# Tuning a minibinder against a bacterial DUF402 protein

The target, a bacterial DUF402 domain-containing protein: MSYDDHSGSFTQLDFGFGERAAKRYFAFDAKEKLQSYNLRNWQTAIPEAHLFILDDLACRKVLLYAPNAGLLVRDTPQQRYLFFTVVDLFLMPKTRVNRPIHRTQLELKGKWLIDLRNGRPFSHLDELFGVINDYLNRRKAIFHEIHACYGDYVGEEIGAGGIERRPEHWDKDYGATR

The starting minibinder, 74 residues long: MKKEIIKELAKGLDEMRKFFLPDSKVEIEIKYDDDKVTIDITLEDKSEDAEENLKLAIGLAEIFVYALEEVKDD

The two are predicted to dock like this:
Amino acid sequence: MSYDDHSGSFTQLDFGFGERAAKRYFAFDAKEKLQSYNLRNWQTAIPEAHLFILDDLACRKVLLYAPNAGLLVRDTPQQRYLFFTVVDLFLMPKTRVNRPIHRTQLELKGKWLIDLRNGRPFSHLDELFGVINDYLNRRKAIFHEIHACYGDYVGEEIGAGGIERRPEHWDKDYGATR
Amino acid sequence: MKKEIIKELAKGLDEMRKFFLPDSKVEIEIKYDDDKVTIDITLEDKSEDAEENLKLAIGLAEIFVYALEEVKDD
């Protein structure tokens, strides 16, 4: 198994995980909680030690690589890692708030207030491969058809074999062949 | 499995659609037939991001299918 490191790309996830022999793919982003938050700025019942604030755009970026995608959080104050698959992000309780980016701007920047206790905790980064492989190995192969359209065209059938399906944009964003 | 679990997951799907596709009109229908799942998505989005928004809608539907699998197996 291997990693592809795309840290520094604004249009791609930081890391791509590919298993060439099994043609399975997993992409994830990495974020850090470097220090404690000032709870005066955030209305939440989540204890500060377990609070993580994620931008809507960062979450959306991960979701574009569903279903084989996730989020790694380094929690520096608590000296731990937490991992969330997109299924975890979907199933976990969520609080979302809209915050102004700038006082004079009309645009709002959405924030997710995440309780880190909903993530898979671990101490050493080398455990991450096991967490990702556990997710991939538990996925049942389900053939599904996707009929999707916008505008005036008729949707087309998109066949996939469950977890083994590689998203079309994966090839475009991370390169198709190595 | 229980219809109440499916309804709760569908509410979660709609909540995430509202979070990430607030300016799109999206309909997602998921049908199960033996060993096959059909996902029908209709998107009304005339923005420059319509293709990306369609990919996001597809991803949300696939997450729903995988979430249902995890709940059924537990």

In the starting model, the binder's second strand paired with the target strand running from Phe143 to Tyr150. Its two helices covered a greasy patch formed by target Leu63, Leu64, Val87 and Phe90, bordered by target Asp56 and Arg60 on one side and Arg139 and Lys140 on the other. All structures and binding outcomes here were computed, not measured.

1. The first mutant combined D35L and E70A. Binder Asp35, in a loop, grazed target Ile142 and Phe143, while Glu70, in helix 2, rested on target Val87 and formed a salt bridge with Arg139. The predicted verdict for binding was a large impairment. Leucine added no real contact and alanine kept no steady one, making the lost salt bridge a plausible cause.

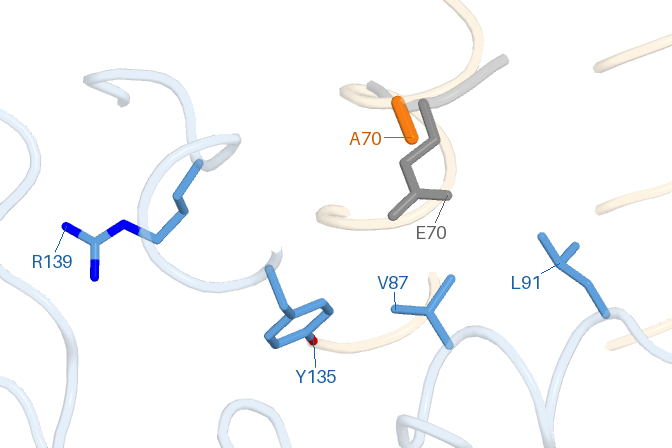
E70A near target Val87 and Arg139, with the old side chain gray, the new one orange and target residues blue. Only one of the repeated predictions is pictured each time, with dashes for its possible hydrogen bonds; only those that persist from model to model count as bonds in the text.

2. I39L and I41V altered the binder's second strand, where Ile39 touched target Ile146 and Ile41 touched target Ala148. Against the current lead, still the starting design, they were predicted to leave a much poorer binder. The backbone hydrogen bonds survived and leucine also reached target Phe143, but valine lost Ala148. Strand pairing alone was apparently not enough.

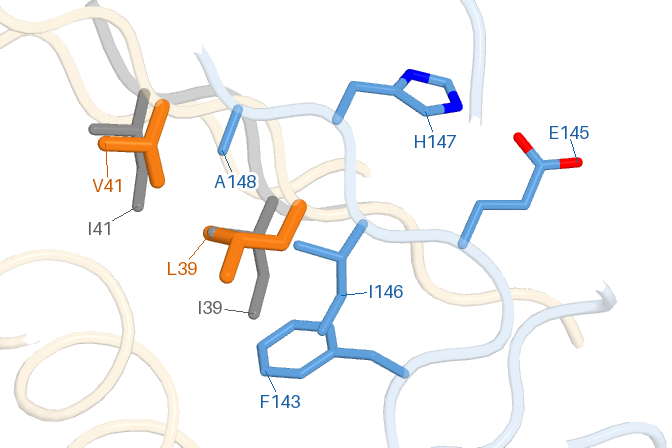
I39L and I41V near target Phe143, Ile146 and Ala148, with the old binder laid onto the new pose.

3. Next came F19Y and E51R. Phe19, in helix 1, lay against target Arg96 and Trp112, and Glu51, in helix 2, brushed target Tyr150. Modelling suggested better binding, and this mutant became the current lead. Tyrosine kept the Arg96 contact and hydrogen-bonded to target Asp56, while Arg51 remained peripheral. A hydroxyl meeting a carboxylate is the more visible explanation, though neither substitution was tried alone.

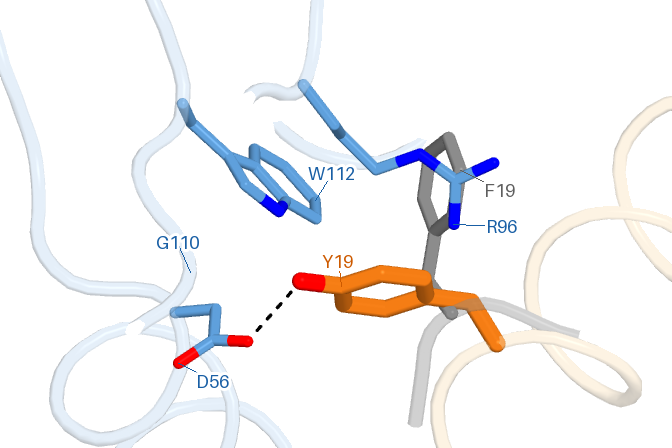
F19Y beside target Asp56, Arg96 and Trp112.

4. L56F and E70N both fell in helix 2. Leu56 nestled against target Arg60, Leu63 and Leu64, and Glu70 now formed its salt bridge with target Arg138. Relative to the current lead, the pair greatly weakened the predicted association. The binder could not be placed reliably. Phenylalanine may have fitted the leucine's space badly, and asparagine had no charge to offer an arginine.

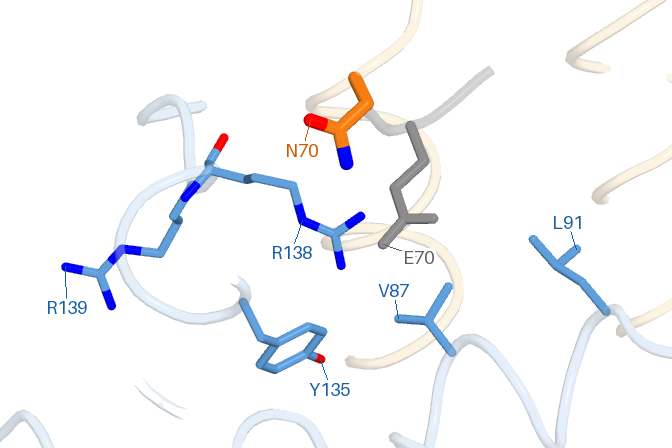
E70N near target Val87, Arg138 and Arg139.

5. This mutant carried I39S and I58F. Strand residue Ile39 leaned on target Ile146, which Ile58 of helix 2 only skimmed. With both in place, the target was predicted to be engaged worse than by the current lead. Serine hydrogen-bonded to target His144, and phenylalanine reached target Ile146 and Ala148. Those gains may not have repaid the loss of a hydrophobic side chain between strand and helix.

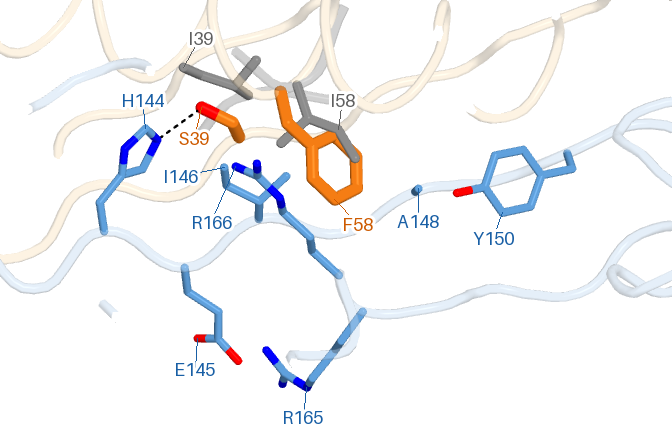
I39S and I58F near target His144, Ile146 and Ala148.

6. L13F and L43K replaced Leu13 of helix 1, which met target Phe90, and strand residue Leu43, which met target Tyr150 and paired with the backbone of Cys149 and Gly151. The computed verdict was a severe impairment. The binder shifted, and although Phe13 still reached Phe90, Lys43 made only glancing contact with Cys149. A charged side chain probably served poorly at this end of the strand.

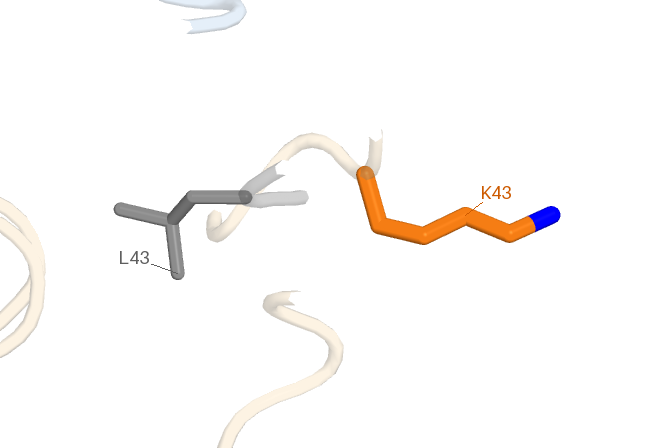
L43K with the old binder laid onto the new pose and no target residue close enough to draw.

7. E52Y and I58K changed helix 2, where Glu52 formed a salt bridge with target Arg60 and touched Leu64, and Ile58 lay just within reach of target Ile146. They were predicted to make a far poorer binder than the current lead. The pose moved. Tyrosine kept both neighbours but lost the salt bridge, and lysine brought a charge against hydrophobic Ile146. Either could have been costly.

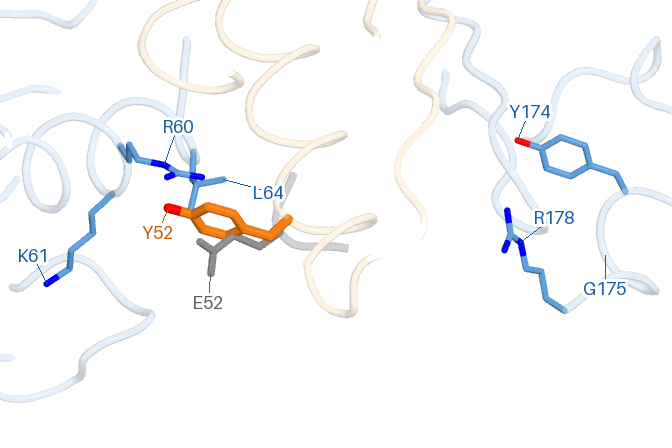
E52Y beside target Arg60 and Leu64.

8. E69M and E70P replaced adjacent glutamates in helix 2. Glu69 formed a salt bridge with target Arg139 and a hydrogen bond to the Lys140 backbone, while Glu70 paired with target Arg138. The calculation suggested much poorer binding, and no dependable pose emerged. Two acids facing a basic surface were gone, and proline may also have disrupted the helix.

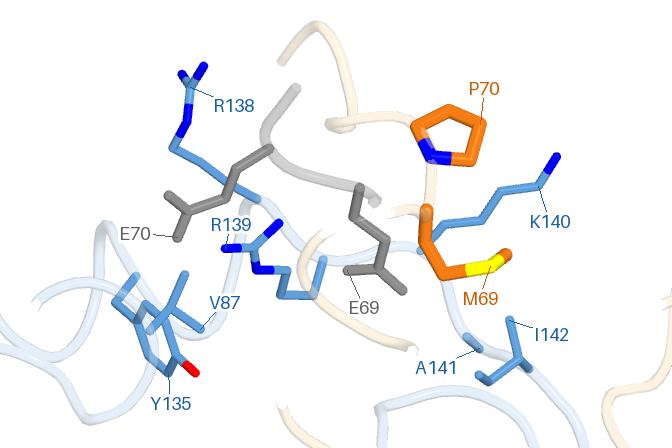
E69M and E70P near target Arg138, Arg139 and Lys140.

9. L56K and E70K put lysines in place of binder Leu56, which touched target Arg60, Leu63 and Leu64, and binder Glu70, the partner of target Arg138. Compared with the current lead, they sharply weakened the modelled association. The binding geometry was uncertain, but both new positive charges would probably have faced arginines, and one would also have intruded on a greasy patch.

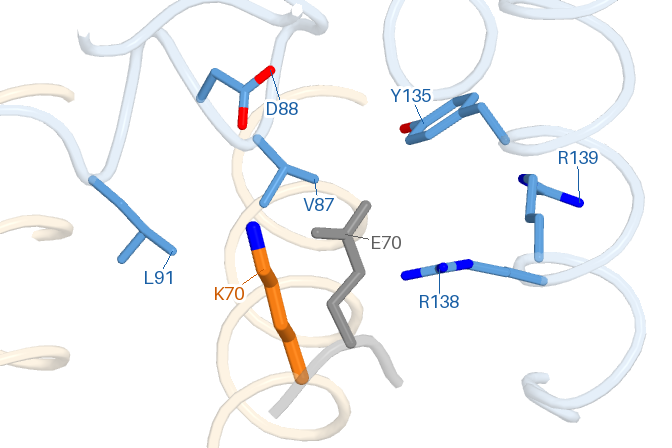
E70K near target Asp88, Arg138 and Arg139.

10. L13A and F20H altered helix 1. Leu13 touched target Phe90, and Phe20 sat among target Asp56, Cys59, Arg60, Leu63 and Trp112. The mutant was expected to engage the target far worse than the current lead, and it had no convincing pose. Small alanine and polar histidine presumably offered too little hydrophobic surface.

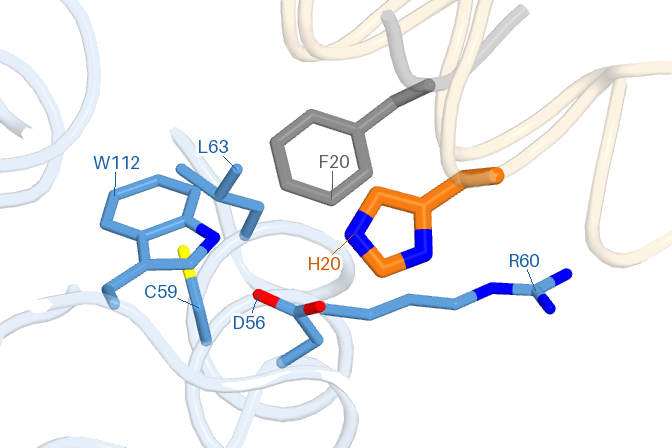
F20H among target Asp56, Cys59, Arg60, Leu63 and Trp112.

11. L13M came with E69Y. Binder Leu13 contacted target Phe90, and binder Glu69 held target Arg139 and Lys140. The predicted result was a major impairment, without a trustworthy model of the complex. Methionine is a mild replacement for leucine, so the lost charge looked the likelier cause, although every mutant at position 13 also fared badly.

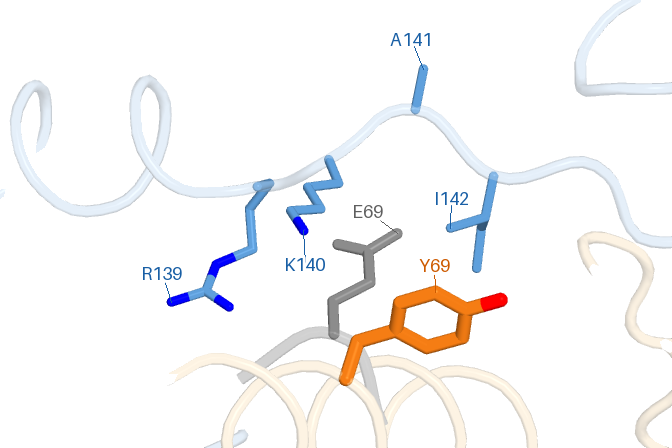
E69Y near target Arg139, Lys140 and Ile142.

12. Y19F and E69R replaced Tyr19, hydrogen-bonded to target Asp56, and Glu69, which paired with target Arg139. Set against the current lead, this was predicted to be a much poorer binder. Phenylalanine touched target Asp56, Arg96 and Trp112 without the hydrogen bond, and arginine retained only target Ile142. The reversed charge probably added to the cost of undoing the tyrosine.

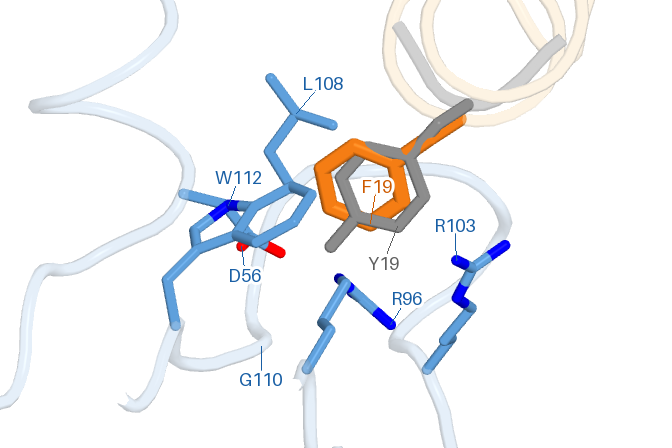
Y19F beside target Asp56, Arg96 and Trp112.

13. R51K and K55A lay early in helix 2, where Arg51 brushed target Tyr150 and Lys55 rested on target Leu64. Modelling pointed to far poorer binding. Lys51 settled against Tyr150, but Ala55 had no steady partner. The long aliphatic stem of Lys55 may have usefully covered Leu64, though these contacts hardly explain so large a drop.

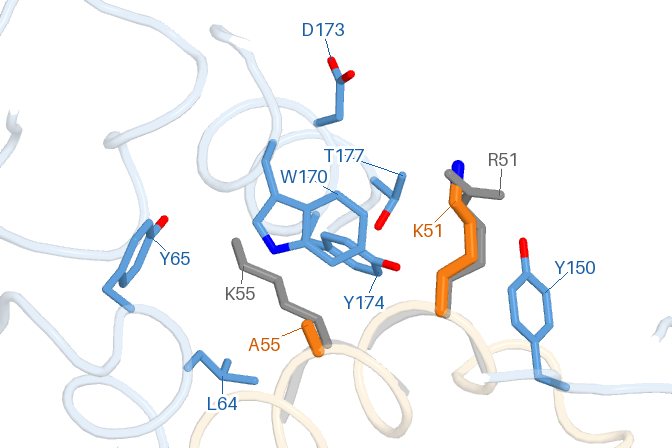
K55A and R51K near target Leu64, Tyr65 and Tyr150.

14. I39T and D49E changed binder Ile39, beside target Ile146, and Asp49, a loop residue with no stable target contact. Relative to the current lead, they weakened the predicted association. Glu49 stayed clear of the target, while threonine hydrogen-bonded to target His144 and lost Ile146. As with serine, that polar bond seemed a poor trade for isoleucine.

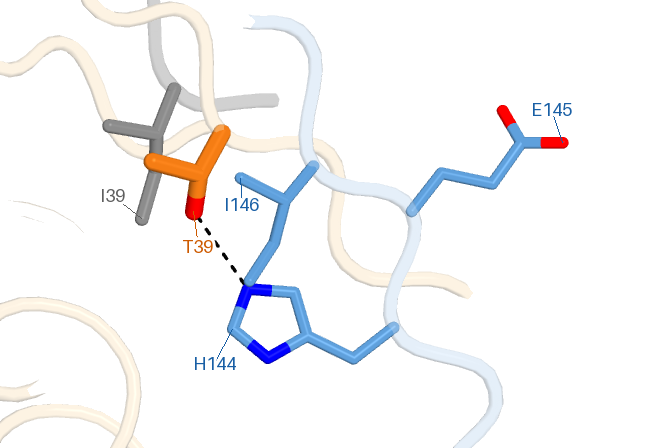
I39T near target His144, Glu145 and Ile146.

15. E52V and A67N sat at opposite ends of helix 2. Glu52 paired with target Arg60, and Ala67 tucked against target Phe90 and Leu91. With these in place, predicted engagement was much worse than for the current lead, and the pose was unresolved. Valine, like tyrosine, could not make the salt bridge, and asparagine was probably too large and polar for the alanine's niche.

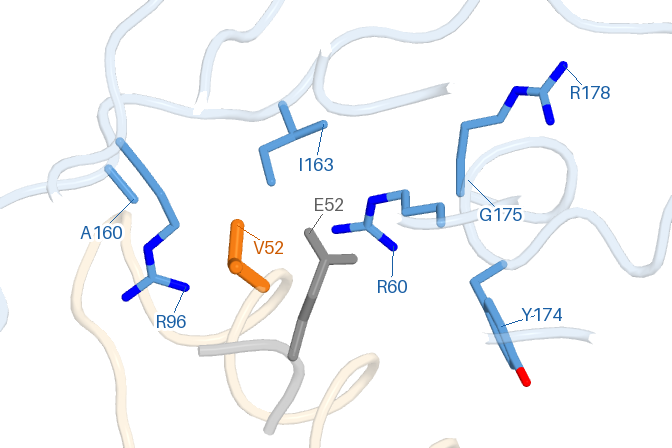
E52V near target Arg60 and Arg96.

16. G12I was combined with E62K. Gly12, in helix 1, scarcely reached target Phe90, and Glu62, in helix 2, touched target Pro67 and Ile146. The computed verdict was an improvement, and this mutant became the current lead. Isoleucine packed against Phe90, while lysine kept the glutamate's neighbours. Extra hydrophobic cover and the removal of a glycine from a helix could both have helped, but the share owed to Lys62 was unknown.

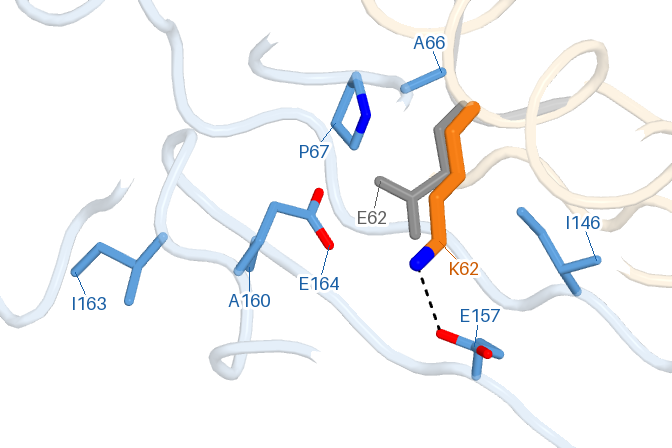
E62K near target Pro67, Ile146, Glu157 and Glu164.

17. E70D and V71T changed the end of helix 2. Glu70 touched target Val87 and now bridged both Arg138 and Arg139, while Val71 grazed target Leu91. They were predicted to leave a far poorer binder than the current lead, with no reliable pose. Aspartate kept the charge on a shorter side chain, so reach may have mattered too, although threonine could share the blame.

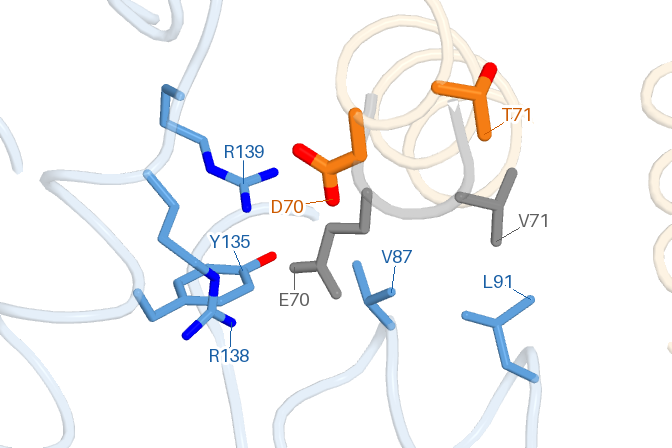
E70D and V71T near target Leu91, Arg138 and Arg139, with the mutant laid onto the earlier design's pose.

18. L43E and Y66S replaced strand residue Leu43, against target Tyr150, and Tyr66 of helix 2, against target Pro67, Tyr135 and Arg139. The calculation suggested poorer binding. Glutamate kept the backbone bond to target Cys149 but lost Tyr150, and serine exchanged the ring's packing for a hydrogen bond to Arg139. Both probably gave up useful buried surface.

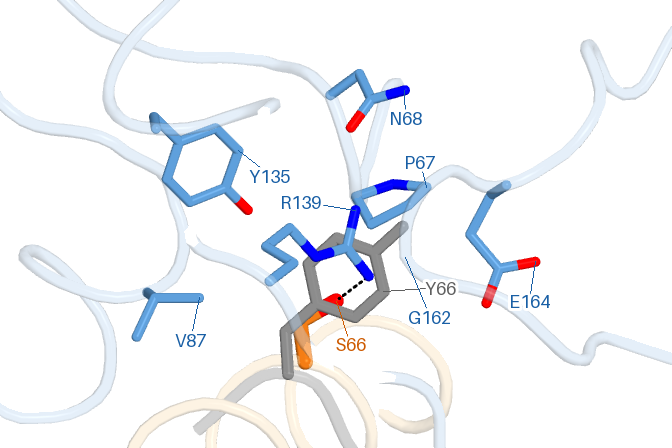
Y66S near target Pro67, Tyr135 and Arg139.

The best design was mutant 16, carrying G12I, F19Y, E51R and E62K. It was predicted to bind far better than the starting design, with a confidently modelled interface.

Its sequence: MKKEIIKELAKILDEMRKYFLPDSKVEIEIKYDDDKVTIDITLEDKSEDARENLKLAIGLAKIFVYALEEVKDD

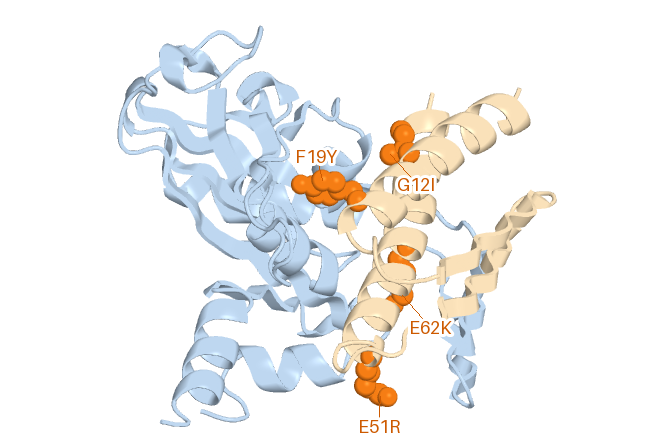
The final complex, with the target pale blue, the binder pale orange and the side chains that differ from the start as orange spheres.

## What this target wants

Because substitutions came in pairs, preferences at single positions remain inferences. The predictions favor a binder strand paired with target Phe143 to Cys149, with isoleucines at binder positions 39 and 41 and leucine at 43. They favor hydrophobic cover of target Phe90 by binder Ile12, Leu13, Met16, Ile63 and a small Ala67, and of target Leu63 by binder Phe20 and Leu56. Binder Lys55 adds cover for target Leu64, and Tyr66 lays a ring against target Pro67 and Tyr135.

Around that core, they favor a tyrosine at binder position 19 for target Asp56, a glutamate at 52 for target Arg60, and glutamates at 69 and 70 for target Arg138, Arg139 and Lys140. They argue against neutralizing or reversing those acids, shortening Glu70, or trading hydrophobic packing for a charge or a lone hydrogen bond.